Sequence changes in a nanobody against a phage connector protein

The target is a phage gp6-like head-tail connector protein from Proteiniclasticum.

Target sequence: MSLKNEPIQYLPMAKDRINVTFSHRDEDIKRMIAEAMVKIRAWVGQIDFDPESDVSDTVGILANEMLLDYVRYKWNGSGQYFMQEHRPAILTLQMEVAKRDKKK

Starting nanobody, numbered sequentially along the chain: QVQLVESGGGLVQAGGSLRLSCAASGSFSNVILRGWYRQAPGKQRELVAAIFKSGRTKYADSVKGRFTISRDNAKNTVYLQMNSLKPGDTAVYYCNLLTIEPVSLVDYWGQGTQVTVSS

All structures and outcomes here are computer predictions, judged at the interface, rather than measurements.

Mutant 1. P102G, in the nanobody's CDR3, ranked about level with the starting sequence. Pro102 only grazed the target's Pro88 and Thr92, and glycine did the same. Trading a rigid ring for a flexible residue can reshape a loop, but here the ring seemed to contribute little. The starting design remained the parent sequence, the best so far and the base for further swaps.

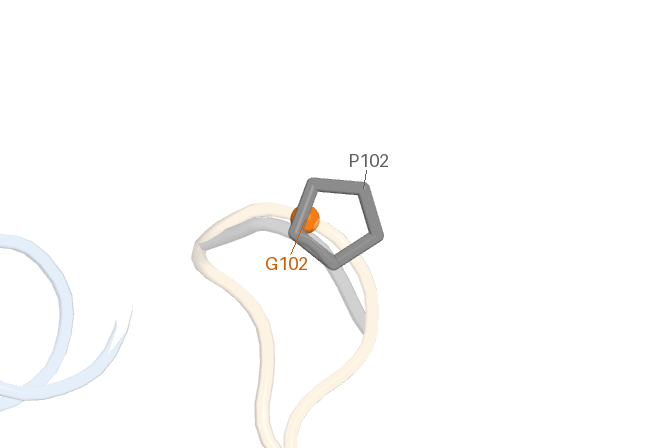
P102G, with no target residue near enough to draw; close-ups show the old side chain in gray, the new one in orange and target residues in blue. These views use one predicted model apiece and draw its polar contacts as dashes; the text follows the consensus of the predictions, so the two can differ.

Mutant 2. I32L/L105Q ranked far lower than the parent sequence and was dropped. Ile32 in CDR1 had rested on the target's Leu62, while Leu105 in CDR3 lay against Thr58, Leu62, Thr92 and Glu96. The mutant could not be placed reliably on the target. A polar glutamine may have suited this largely nonpolar patch poorly, though the two swaps were not separated.

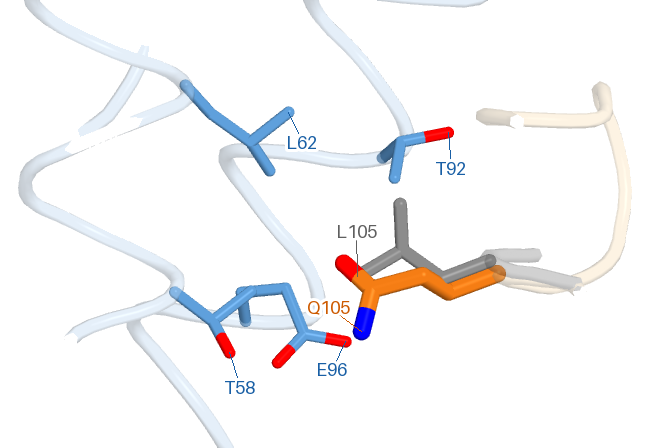
L105Q laid onto the parent's pose, with target Thr58, Leu62, Thr92 and Glu96.

Mutant 3. K53Y, in CDR2, fell far down the ranking. Lys53 had formed a salt bridge with the target's Asp69, and with tyrosine no dependable pose emerged. The swap removed a positive charge and put a stiff, bulky ring in place of a flexible chain, either of which could have hurt. Lysine stayed.

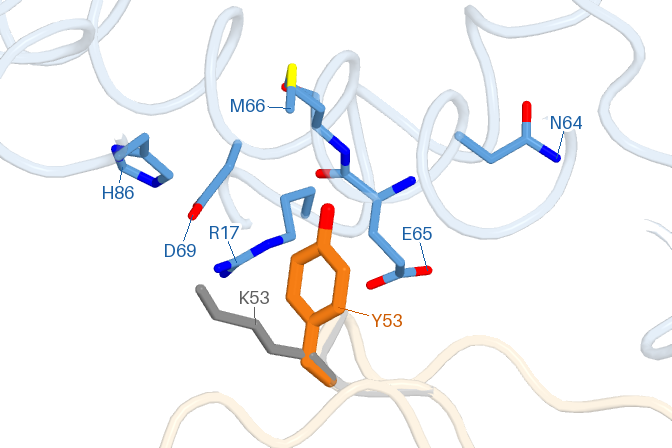
K53Y overlaid on the parent's pose, near target Arg17, Glu65, Asp69 and His86.

Mutant 4. N30M, in CDR1, ranked higher and became the parent sequence. Asn30 had brushed the target's Pro88, and Met30 instead brushed Ala89. A flexible, nonpolar side chain plausibly suited these two residues better than an amide, which prefers water or hydrogen-bond partners. Such light contact, however, did not fully explain the gain.

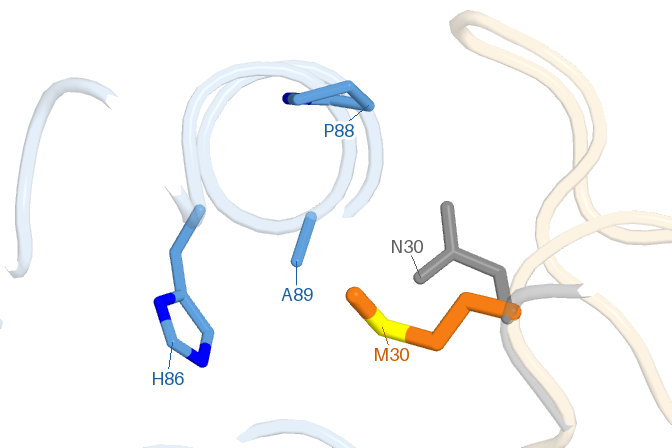
N30M beside target His86, Pro88 and Ala89.

Mutant 5. With K53G, the design ranked lower than the new parent sequence. Lys53 had provided the salt bridge to target Asp69 and a backbone hydrogen bond to Glu65, whereas glycine made a backbone hydrogen bond to Arg17. The nanobody's Met30 and Ile32 gained packing around Glu65, but Phe52 and Ser54 lost contacts with it, and framework Leu47 left target Val55. Since both a large and a tiny neutral replacement had fared badly, the charge pair probably mattered. The swap was discarded.

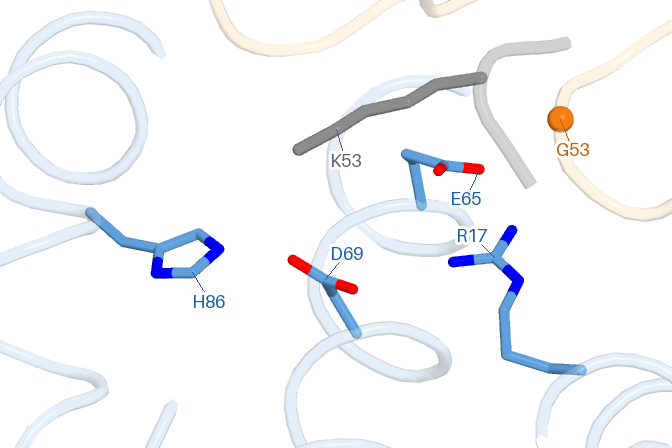
K53G with target Arg17, Glu65, Asp69 and His86.

Mutant 6. M30R/S104R ranked much lower and was not kept. Met30 had lightly touched the target's Ala89, and Ser104 in CDR3 had just reached Thr92. The mutant's position on the target was uncertain. Two long, positive side chains may have been hard to accommodate beside these small, uncharged residues, but neither could be blamed individually.

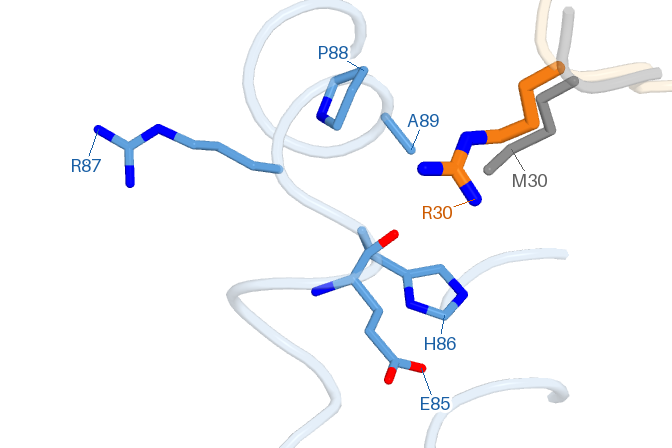
M30R superimposed on the parent's pose, alongside target residues Glu85 to Ala89.

Mutant 7. The CDR2 pair F52Y/S54E also ranked far below the parent sequence. Phe52 had pressed against the target's Ile61 and Glu65, and Ser54 had hydrogen-bonded to Glu65 through both its backbone and its side chain. No trustworthy complex was predicted for the mutant. Glutamate would have replaced a hydrogen-bond donor with a negative charge facing another, a likely penalty, although tyrosine's added hydroxyl might also have interfered. Both swaps were rejected.

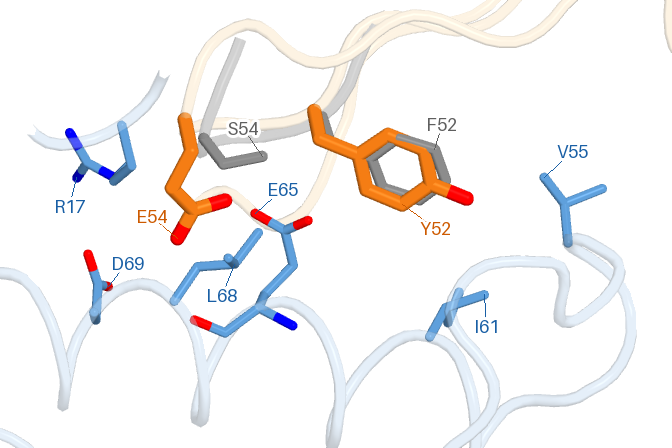
F52Y/S54E laid onto the parent's pose, with target Arg17, Val55, Ile61, Glu65, Leu68 and Asp69.

Mutant 8. I100F/V103T, both in CDR3, brought a steep drop in rank. Ile100 had sat against the target's Ala89 and Thr92, and Val103 against Leu91, but the mutant had no convincing placement. Phenylalanine might have been too large for its spot on the helix, while threonine, though shaped like valine, would have brought a hydroxyl to a greasy contact. The parent sequence was retained.

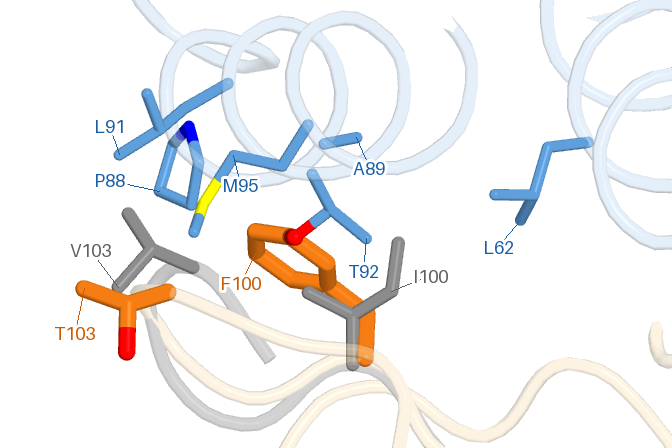
I100F/V103T among target Leu62, Pro88, Ala89, Leu91, Thr92 and Met95.

Mutant 9. R56Y/I100Y ranked far lower and was set aside. In the parent sequence, Arg56 of CDR2 lay along the target's Met13 and Leu68 and formed a salt bridge with Glu65, while Ile100 covered Ala89 and Thr92. The mutant's pose was too uncertain to interpret. Removing the charge could have contributed, as could crowding at position 100, where an aromatic ring had now featured in two large losses.

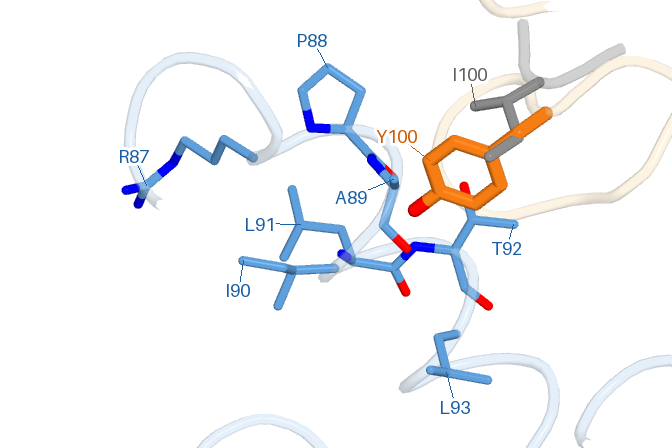
I100Y overlaid on the parent's pose, beside target residues Arg87 to Leu93.

Mutant 10. S29F/V31L, in CDR1, landed far below the parent sequence. Neither Ser29 nor Val31 had made steady contact with the target, yet the mutant yielded no reliable pose, so lost contacts did not explain the result. One or both larger side chains may have altered the loop's shape. Neither swap was carried forward.

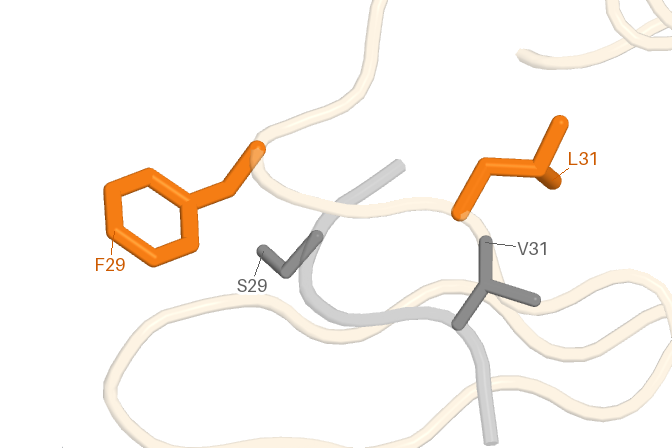
S29F/V31L placed on the parent's pose, with no target residue close enough to show.

Mutant 11. L33T, also in CDR1, ranked lower. Leucine and threonine each made only glancing contact with the target's Ile61, leaving no clear explanation at the interface. Leucine may have helped support the nanobody's own loops in a way that a smaller, more polar residue could not. Leu33 was kept.

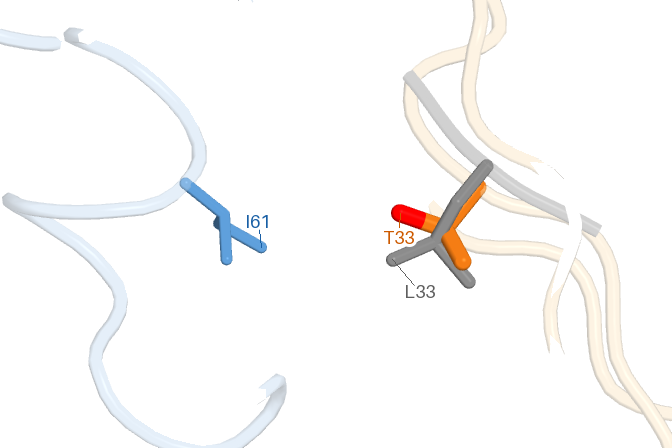
L33T next to target Ile61.

Mutant 12. S29Y/P102G ranked higher, and both swaps entered the parent sequence. Where Ser29 had made no lasting contact, Tyr29 lay against the target's Pro88 and hydrogen-bonded to the backbone of Glu85. Gly102 skimmed Pro88 and Thr92, and the nanobody's Ser54 gained packing on target Leu68. Because P102G alone had changed little in the starting design, tyrosine was the likelier source of the gain. Aromatic rings pack well on proline, and tyrosine adds a hydroxyl for hydrogen bonding. Phenylalanine in mutant 10 lacked that group, though its accompanying V31L swap clouded the comparison.

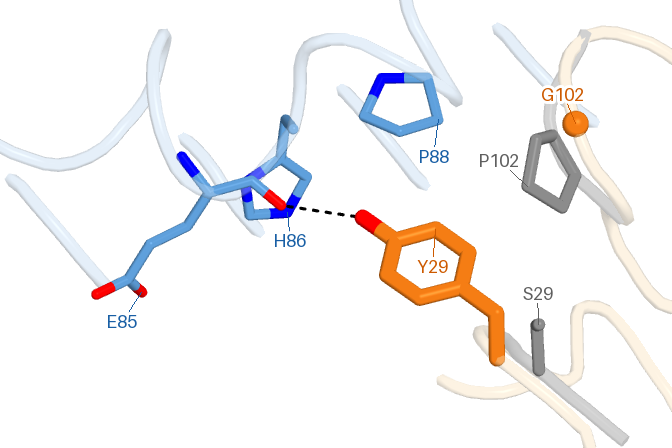
S29Y/P102G with target Glu85, His86 and Pro88.

Mutant 13. M30K ranked far lower than the updated parent sequence. Met30 had by now settled against the target's Ala89, whereas the lysine mutant could not be positioned with confidence. Lysine is similarly long and flexible, so its charge was the probable difficulty, whether from being shielded from water or from approaching target Arg87. This reading also fitted the arginine in mutant 6. Methionine stayed.

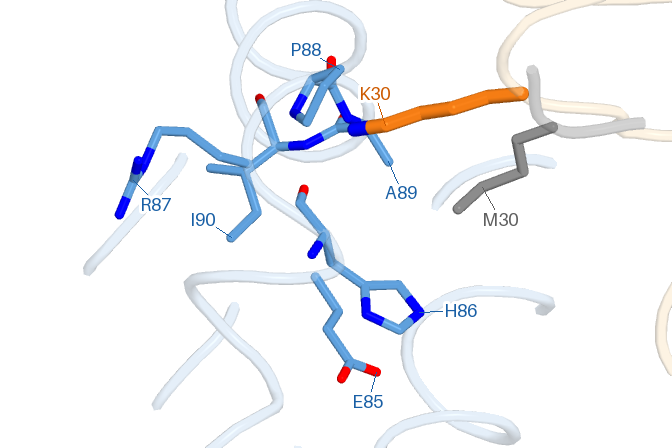
M30K superimposed on the parent's pose, near target residues Glu85 to Ile90.

Mutant 14. I32L/F52R left the ranking essentially unchanged. Leu32 preserved the contact with target Leu62 and added one with Glu65. Arg52 gave up phenylalanine's packing on Ile61 and Glu65 but hydrogen-bonded to the backbone of target Ser53. Elsewhere, Tyr29 reached Ala89, and Leu33 replaced Leu47 against Val55. Lys53 traded its backbone hydrogen bond to Glu65 for packing and no longer sat near the target's positively charged Arg72. Gains and losses apparently balanced, and the parent sequence stood. Leucine's acceptance here also made L105Q the stronger suspect in mutant 2.

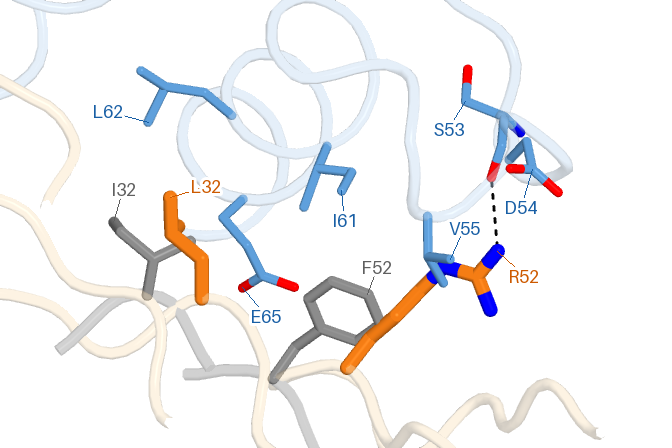
I32L/F52R with target Ser53, Asp54, Val55, Ile61, Leu62 and Glu65.

Mutant 15. R56L ranked below the parent sequence. Leucine maintained arginine's packing on the target's Met13 and Leu68 but could not form the salt bridge with Glu65. The nanobody's Lys53 also lost its backbone hydrogen bond to Glu65. Its separation from target Arg72 and a new hydrogen bond from Lys58 to the backbone of target Pro51 did not make up the difference. Arginine, which was retained, seemed valuable for combining a nonpolar stem with a charged tip.

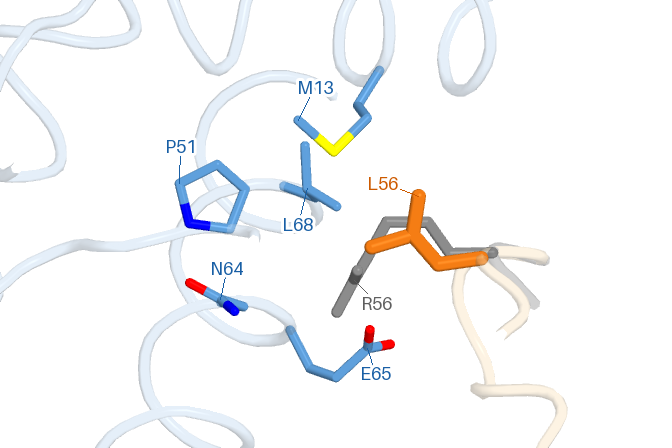
R56L with target Met13, Pro51, Asn64, Glu65 and Leu68.

Mutant 16. R34M/R56Y ranked lower and was not adopted. Position 34 in CDR1 had no steady target contact as either arginine or methionine. Tyr56 still touched the target's Met13 but lost both the Leu68 packing and the Glu65 salt bridge, while the nanobody's Lys58 gained contact with Val55. The loss was consistent with R56L, though an indirect effect of R34M remained possible. Since R56Y was less damaging here than in mutant 9, I100Y may have accounted for much of that earlier fall.

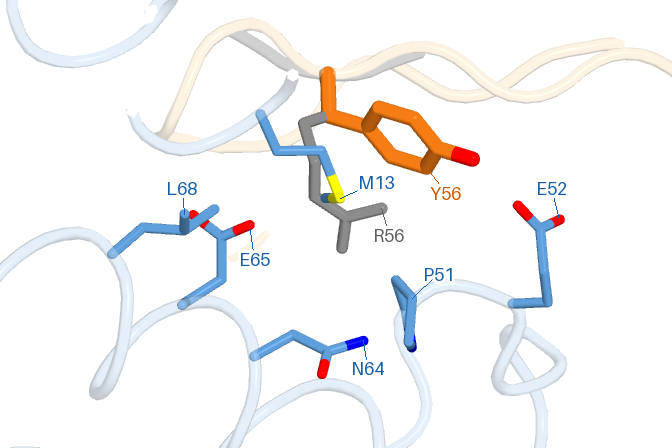
R56Y with target Met13, Pro51, Glu52, Asn64, Glu65 and Leu68.

The best design overall was mutant 12, carrying S29Y/N30M/P102G. It ranked far higher than the starting nanobody, and its interface was predicted with confidence.

Final sequence: QVQLVESGGGLVQAGGSLRLSCAASGSFYMVILRGWYRQAPGKQRELVAAIFKSGRTKYADSVKGRFTISRDNAKNTVYLQMNSLKPGDTAVYYCNLLTIEGVSLVDYWGQGTQVTVSS

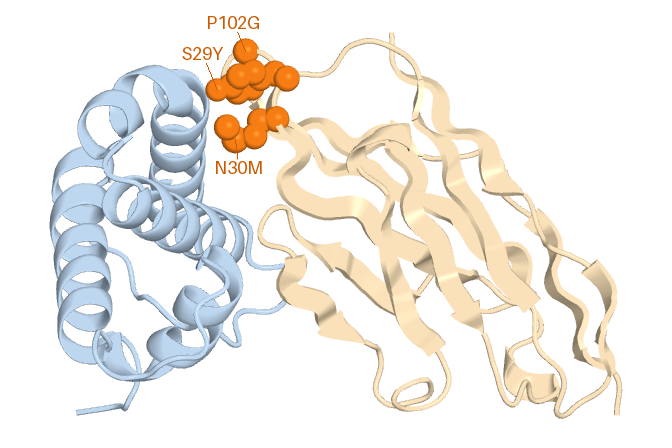
The whole final complex, with the target in pale blue, the nanobody in pale orange and side chains that differ from the start as orange spheres.

Against this target, the predictions favored a binder with positive charges and hydrogen-bond donors facing Glu65 and Asp69. In the nanobody, Lys53 paired with Asp69 despite nearby target Arg17 and Arg72, Ser54 hydrogen-bonded to Glu65, and Arg56 paired with Glu65 while covering Met13 and Leu68. Around the target's Pro88 and Ala89, the preference was for uncharged side chains able to pack: tyrosine at 29, which also reached the Glu85 backbone, and methionine at 30.

Nonpolar residues carried most of the remaining modelled interface, with Ile32 and Leu105 on target Leu62, Phe52 on Ile61, Ile100 on Ala89 and Thr92, and Val103 on Leu91. Position 102 accepted proline or glycine, and leucine at 32 was tolerated together with arginine at 52. The predictions argued most directly against neutral replacements at 53 or 56, a positive charge at 30 and threonine at 33. Less certainly, because they were tried only in pairs, they discouraged an acid at 54, aromatic rings at 100 and polar side chains at 103 or 105.